# Shaping a minibinder against a Desulfurococcaceae metallophosphoesterase

A phenylalanine set between a proline and an asparagine marks the binding site on this Desulfurococcaceae metallophosphoesterase. Other loops add a neighboring tyrosine and phenylalanine pair and several charged side chains. Every structure and outcome below comes from computation, with no binding measured in the lab.

Target sequence: MLSILALSDIHERTQRFKALAKLVEEAGGVELAIVAGDITYFKPASIAIKILEKLHEAVGSPILFIPGNCDDPRLTGSLDTSNNILNIHGKPVEVKGYIFYGIGGGGVSPFNTLIEYSEDDFNDLIRRASGIDPGRLIMITHQPVNGFFDKVDNMHIGSKVFREFMTARQPLLWITGHIHEHSGWIRSGGTVIVHPGPFMHGYYALITISGGSVAGVSIKRI

Starting binder, 66 residues: MTTFERNRKVMKEIIEFLKEQPKYRETAEKMEKHLDNGEYQEFNFIAADVHSELGGEFDELLDLLM

Predicted starting complex, target first:
């Protein structure tokens, strides 16, 4: 069994980490924490790392993270992190037989946020995961999958490239962020999609994987 | 209203909020110049600095951009 805490869109709101840790402990604890981007709002990478260190201190689990579109672009390259806080943007990491692969950033916008990718860029990043066994593959993306938790002003703004990959490969689990108006989870074919909701408003998800399947998802709010 | 138009409106509301704060009047004028020139990264970097200092109601306005 693998128990996961999933957060997105922290936006520097660390005041709830103590309450989160208590609620997580009351739920039986977690073996892994996932942060699906927007750790900061336009702050240096050092601030993002300090926030993740505070989360690790509070919850006690290792952290896998990606940057969001509001995070420092240096988080898409090589930066030193600890053994307990791992940047998975563009690289697979194995935990308990599951392969986690992350893609940070958001789609192109008229506001030139800090990390923005075209669909061609997303295609280049996601094709690196094409060789991974989909029954063991867990996708972490800040940009949503087109059609899932991505509707803003009656428009679906998620990545169509991500949608094509999901349809073709059917990864076990896909965790998304970015869109603050949504939270929830759904199964689409063989893939469970989880959109925890913005942690800056107290949202988080608890996910359990058992026997090679997603055994449970709970979307909660502090 | 498009998402672009909505976000520009929120940016203007942020400027108006800061203009009512004597400490931030000059900051608001800089942000207004950036908004008028389409310099959104510069606007957002200044907003991030104010976020570090002010918090509170400013955080609620900033949340509307995201």

In the starting model, binder helix 1 rests on that landmark, target Phe111. Helix 3 crosses target Tyr41 and Phe42, and helix 4 reaches target Arg13. Each step applies one or two swaps to the running best, initially this design.

## 1. Ala48→Leu and Met66→Ile

Binder Ala48, in helix 3, lies against target Tyr41 and Phe42, with a backbone hydrogen bond to Lys43. The binder's terminal Met66 only brushes target His178 and His180.

With the running best as the baseline, the pair sharply lowers predicted affinity. No reliable pose emerges. Leucine may be too large for the alanine's space, though the swaps are not separated here.

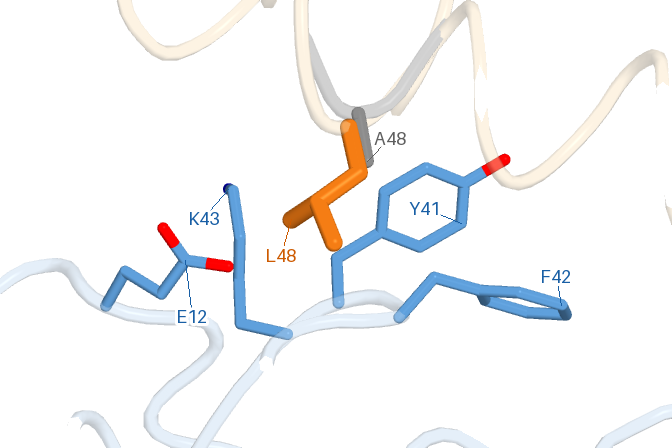
Ala48→Leu is overlaid on the earlier pose near target Tyr41, Phe42 and Lys43, with the old side chain gray, the new one orange and target residues blue. In every panel, a dashed line is a polar contact in that particular model; some don't hold up in repeat predictions, and the text doesn't count them.

## 2. Ala48→Ile and His51→Asn

Binder Ala48 sits on the target's aromatic pair, while His51, a turn further along, leans on target Glu12.

These swaps leave the modelled hold on the target much looser than that of the running best. The binder again has no trustworthy placement. Branched isoleucine plausibly crowds the target's rings, but the asparagine could also contribute.

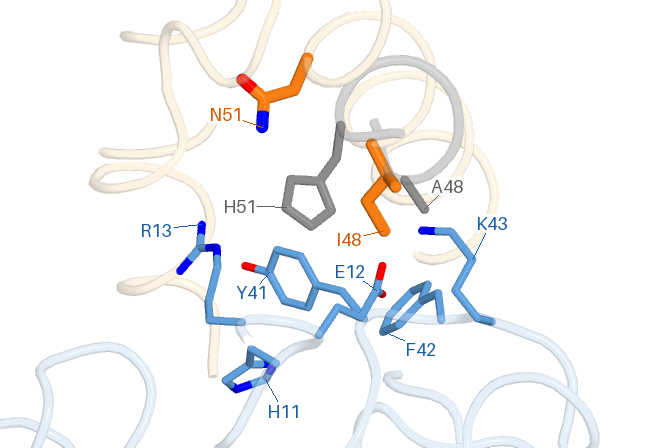
Ala48→Ile and His51→Asn are shown with target Glu12, Tyr41, Phe42 and Lys43.

## 3. Arg6→Lys and Ala48→Leu

Binder Arg6, in helix 1, grazes target Asp153, and Ala48 meets target Tyr41, Phe42 and Lys43.

Grafting both swaps onto the running best greatly loosens its predicted grip, and the pose is again uncertain. Extra bulk at binder position 48 is the common thread so far, making it the likeliest cause.

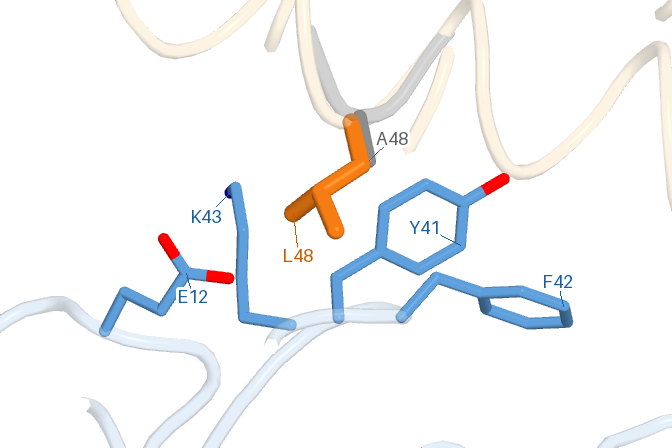
Ala48→Leu is superimposed on the earlier pose beside target Tyr41, Phe42 and Lys43.

## 4. Gln41→His

Binder Gln41, in helix 3, nestles against target Asn112 and hydrogen-bonds to its backbone.

The computed result makes this swap a likely major setback. Histidine keeps the hydrogen bond but not the packing, and binder His51 leaves target Glu12. A rigid ring may follow this loop less well than flexible glutamine does.

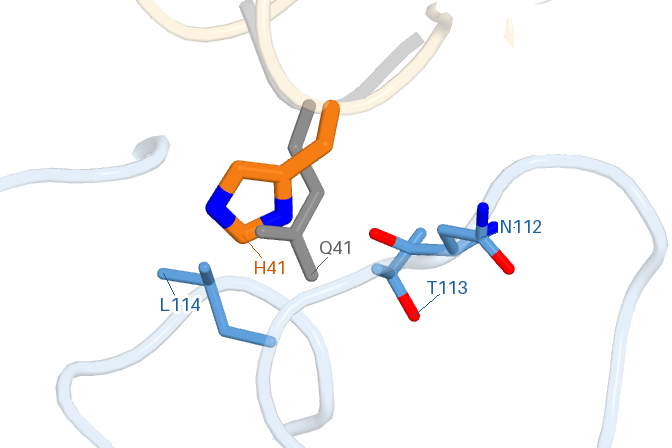
Gln41→His appears beside target Asn112, Thr113 and Leu114.

## 5. Leu65→Ile

Binder Leu65, in helix 4, makes only glancing contact with target Tyr41.

As far as binding the target goes, the swap is predicted to be beneficial, and it joins the running best. Ile65 has no persistent target contact. Elsewhere, binder Ala47 settles on target Tyr41, and His51 trades its packing on target Glu12 for hydrogen bonds with His11 and Arg13. Binder Thr3 loses its bond to target Asp153, and Asp59 its packing on target Arg13. The benefit seems indirect, perhaps a small reseating of the helices.

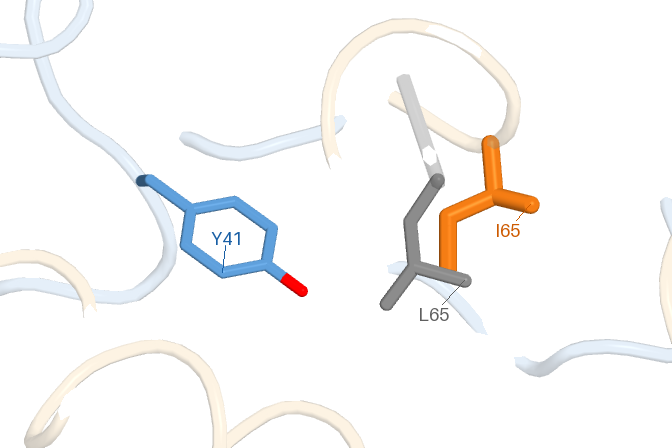
Leu65→Ile is shown with target Tyr41.

## 6. Arg6→Lys and Gln41→His

In the new running best, binder Arg6 forms salt bridges with target Asp153 and Glu181. Binder Gln41 still packs and bonds at target Asn112.

Introducing the pair decreases predicted affinity. Lys6 finds no lasting partner, and His41 again keeps only its hydrogen bond. Some polar contacts form elsewhere, but binder Ala47 leaves target Tyr41. Step 4 suggests that the histidine could account for the decline, leaving lysine's share unclear.

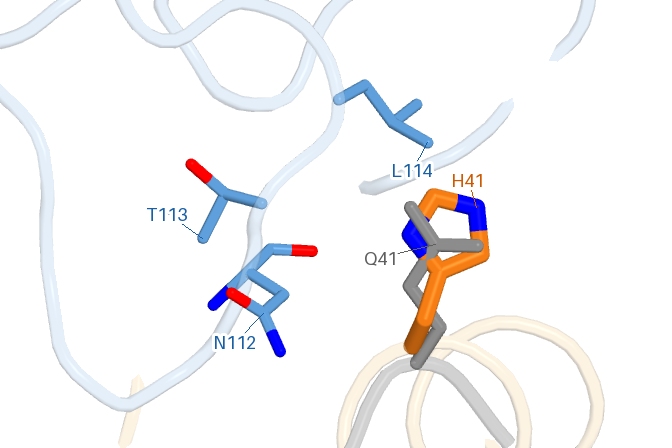
Gln41→His is drawn against target Asn112, Thr113 and Leu114.

## 7. Thr3→Ser and Met66→Ile

Binder Thr3, in helix 1, now has no stable target contact. Binder Met66 lies against target His11, Tyr41, His180 and Met200.

Relative to the running best, the pair raises predicted affinity, and both swaps are carried forward. Ser3 hydrogen-bonds to target Asp153 through its side chain and backbone. Ile66 packs on target His11, Tyr41 and Met200 and makes a backbone bond to His180. Binder Asp63 engages target Arg13 and Met200, although Arg6 and His51 lose some polar contacts.

Better anchoring at both ends may explain the gain, with neither swap isolated. The result also points to Leu48 as the problem in step 1.

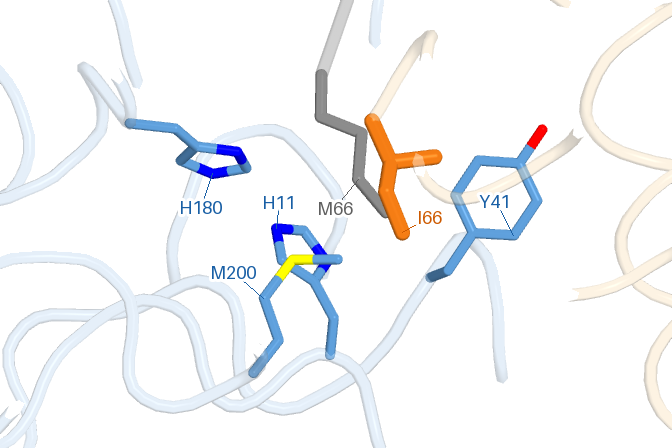
Met66→Ile sits among target His11, Tyr41, His180 and Met200.

## 8. Asn44→Ala and Phe45→Leu

In helix 3, binder Asn44 hydrogen-bonds to target Tyr41 and packs against both it and Phe42. Binder Phe45 spans target Phe42 and Leu114.

The swaps leave the predicted hold far looser. Both smaller residues retain only target Phe42, and the pose shifts, with binder Arg6 replacing Ser3 at target Asp153. Trimming the middle of the interface probably removes support that positions the whole binder.

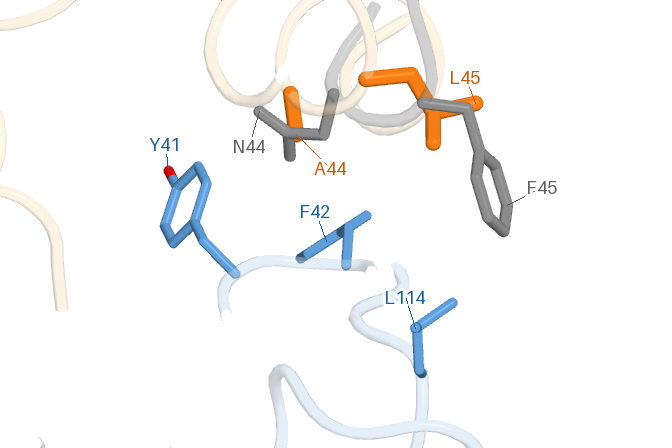
Asn44→Ala and Phe45→Leu face target Tyr41, Phe42 and Leu114.

## 9. Ser3→Arg and Phe45→Arg

Binder Ser3 bonds to target Asp153, while Phe45 covers target Phe42 and Leu114.

Grafting these arginines onto the running best loosens its modelled grip. Arg3 forms no salt bridge with target Asp153 and merely skims Phe111, Ile157 and His178. Arg45 hardly reaches its predecessor's hydrophobic partners. A new salt bridge between binder Asp59 and target Arg13 apparently cannot offset these losses.

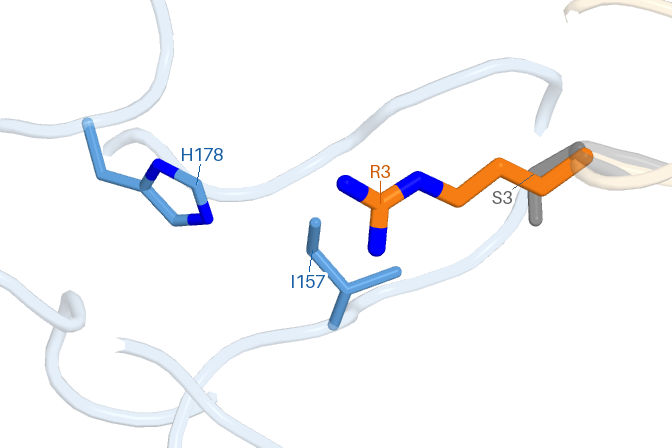
Ser3→Arg is shown near target Ile157 and His178, with the old binder overlaid on the new pose.

## 10. His51→Gln and Asp59→Gln

Binder His51 now rests on target Glu12 and hydrogen-bonds to Arg13 and Lys43. Binder Asp59, in helix 4, is only marginally in touch with target Arg13.

The pair is likely an improvement, by prediction, and enters the running best. Gln51 keeps just the bond to target Lys43, and Gln59 remains at the fringe of Arg13. The contacts do not explain the gain, and neither swap can be credited alone.

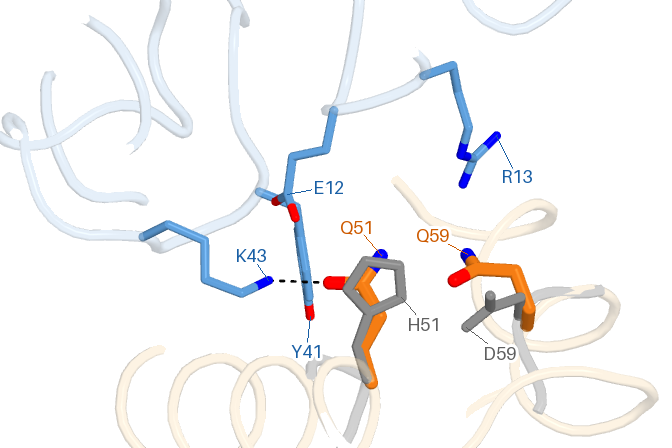
His51→Gln and Asp59→Gln appear with target Glu12, Arg13, Tyr41 and Lys43.

## 11. Ala48→Tyr

Binder Ala48 is tucked against target Tyr41, Phe42 and Lys43.

For binding the target, this swap is predicted to be strongly detrimental. Tyr48 still meets both rings, but binder Asn44 and Ala47 lose target Tyr41, despite a new bond to it from Asp63. This lone swap supports the earlier inference that bulk here pushes helix 3 out of its close fit.

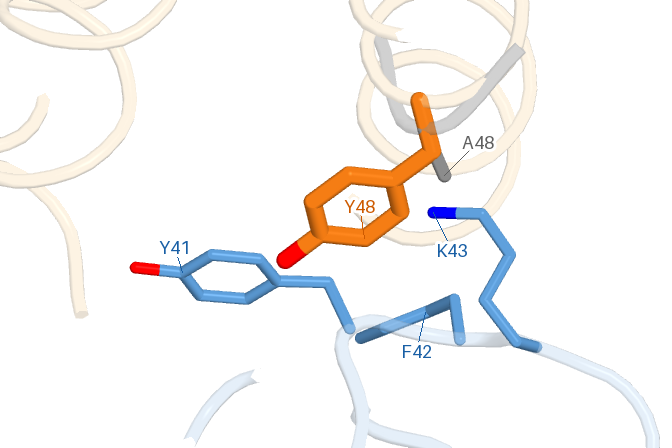
Ala48→Tyr is shown against target Tyr41, Phe42 and Lys43.

## 12. Thr2→Lys and Tyr40→Ile

Binder Thr2, near the chain's start, grazes target Asp153. Binder Tyr40, in helix 3, packs against target Phe111.

Introducing both swaps reduces expected affinity. Lys2 stays peripheral and Ile40 still touches target Phe111, but binder Met11 loses that ring and Ala47 loses target Tyr41. The broad tyrosine may help organize the cluster around Phe111, though it is not tested alone.

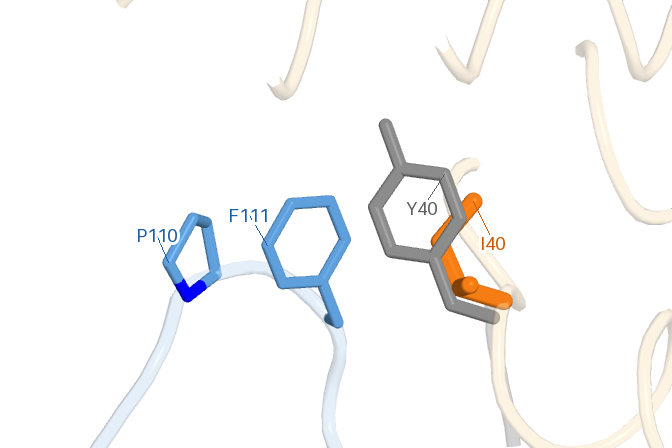
Tyr40→Ile lies beside target Pro110 and Phe111.

## 13. Ser3→Glu and Asp63→Glu

Binder Ser3 hydrogen-bonds to target Asp153. Binder Asp63, in helix 4, pairs with target Arg13 and leans on Met200.

Against the running best, these swaps lower computed affinity. Glu63 preserves both contacts. Glu3 packs on target Val152 and keeps the backbone bond, but loses the side-chain bond and brings negative charge close to target Asp153 and Glu181. That repulsion is the more plausible cause.

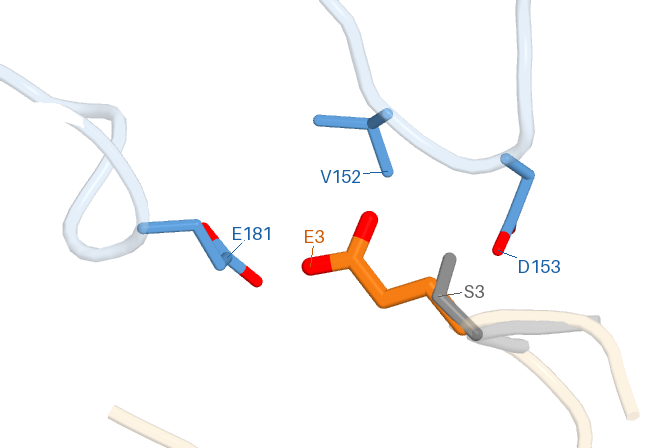
Ser3→Glu is drawn with target Val152, Asp153 and Glu181.

## 14. Asn7→Ala and Asn44→Ile

Binder Asn7, in helix 1, touches target Phe111. Binder Asn44 lies on the target's aromatic pair and bonds to Tyr41.

The pair leaves the predicted hold considerably looser. Both new residues keep their packing partners, but Ile44 cannot make the side-chain hydrogen bond. Binder Ala47 loses target Tyr41, and Ala48 loses target Phe42 and Lys43. As in step 8, the missing bond may help unseat helix 3.

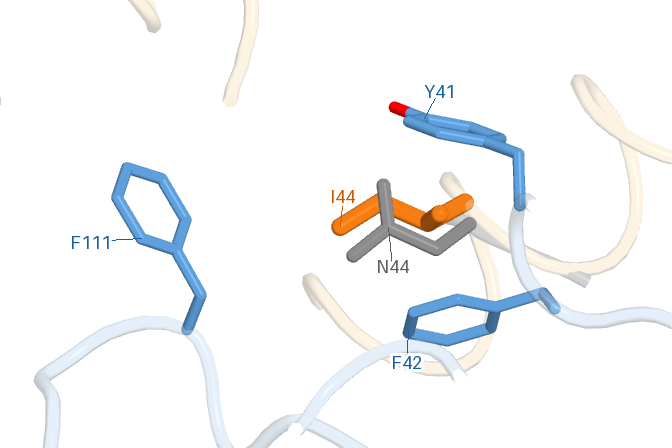
Asn44→Ile is shown with target Tyr41, Phe42 and Phe111.

## 15. Phe4→Leu and Ile66→Thr

Binder Phe4, in helix 1, covers target Pro110 and Phe111. Binder Ile66 packs among target His11, Tyr41 and Met200, with its backbone bonded to His180.

Grafting the pair onto the running best greatly weakens its computed grip. Leu4 retains both partners, whereas Thr66 gives up the isoleucine's contacts and only brushes target Glu181. Losing that hydrophobic anchor probably matters most, though the smaller Leu4 may contribute.

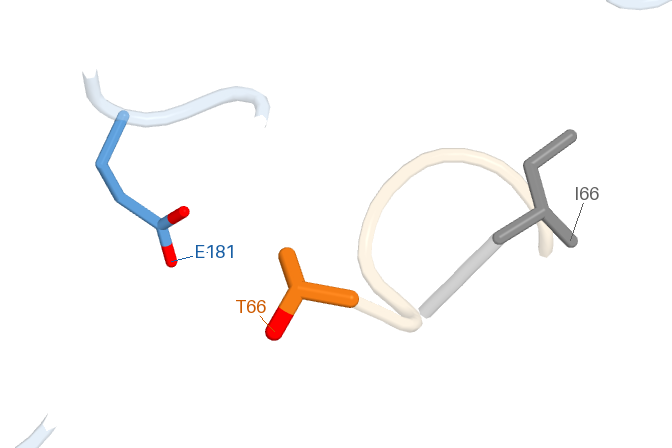
Ile66→Thr appears near target Glu181, with the old binder superimposed on the new pose.

## 16. Gln51→Arg

Binder Gln51 hydrogen-bonds to target Lys43.

The swap is likely a setback for predicted binding. Arg51 gains a salt bridge to target Glu12 and a bond to the His11 backbone, but sits near the like-charged Arg13. Binder Ala47 and Ala48 both lose packing. Repulsion and a disturbed helix 3 seem to outweigh the new bonds.

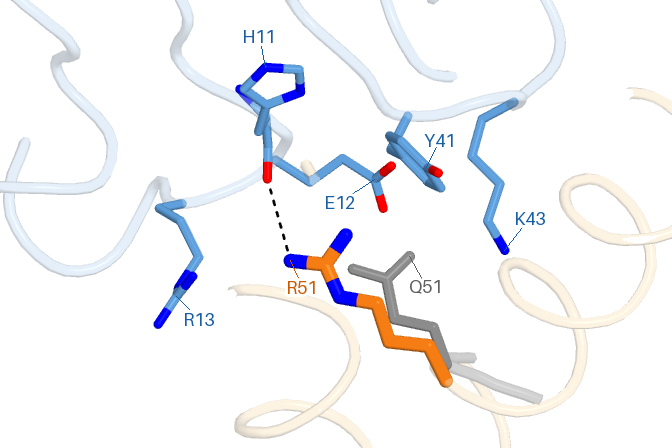
Gln51→Arg is shown among target His11, Glu12, Arg13, Tyr41 and Lys43.

## What the predictions favor

The best design overall comes from step 10 and carries Thr3→Ser, His51→Gln, Asp59→Gln, Leu65→Ile and Met66→Ile. It is predicted to bind far better than the start, with a confidently modelled interface.

Final binder: MTSFERNRKVMKEIIEFLKEQPKYRETAEKMEKHLDNGEYQEFNFIAADVQSELGGEFQELLDLII

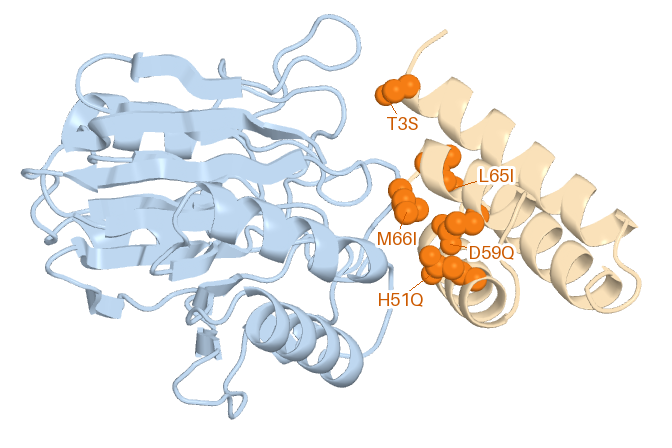
The final complex shows the target in pale blue, the binder in pale orange and side chains that differ from the start as orange spheres.

The predictions favor a close fit of helix 3 over target Tyr41 and Phe42, with small alanines at binder positions 47 and 48, hydrogen-bonding Asn44 and aromatic Phe45. Binder Phe4, Asn7, Met11 and Tyr40 surround target Phe111, while flexible Gln41 bonds to the neighboring Asn112 backbone.

At the edges, the models favor a small hydroxyl at binder position 3 for target Asp153, neutral glutamine at 51 for target Lys43, and an acid at 63 for target Arg13. Hydrophobic Ile66 suits the patch formed by target His11, Tyr41 and Met200, and Ile65 appears to help indirectly.

The clearest things to avoid are bulk at binder position 48, histidine at 41 and arginine at 51. Paired swaps also argue, less directly, against long charged residues at 3, a polar residue at 66, and giving up the bond at 44 or the rings at 40 and 45.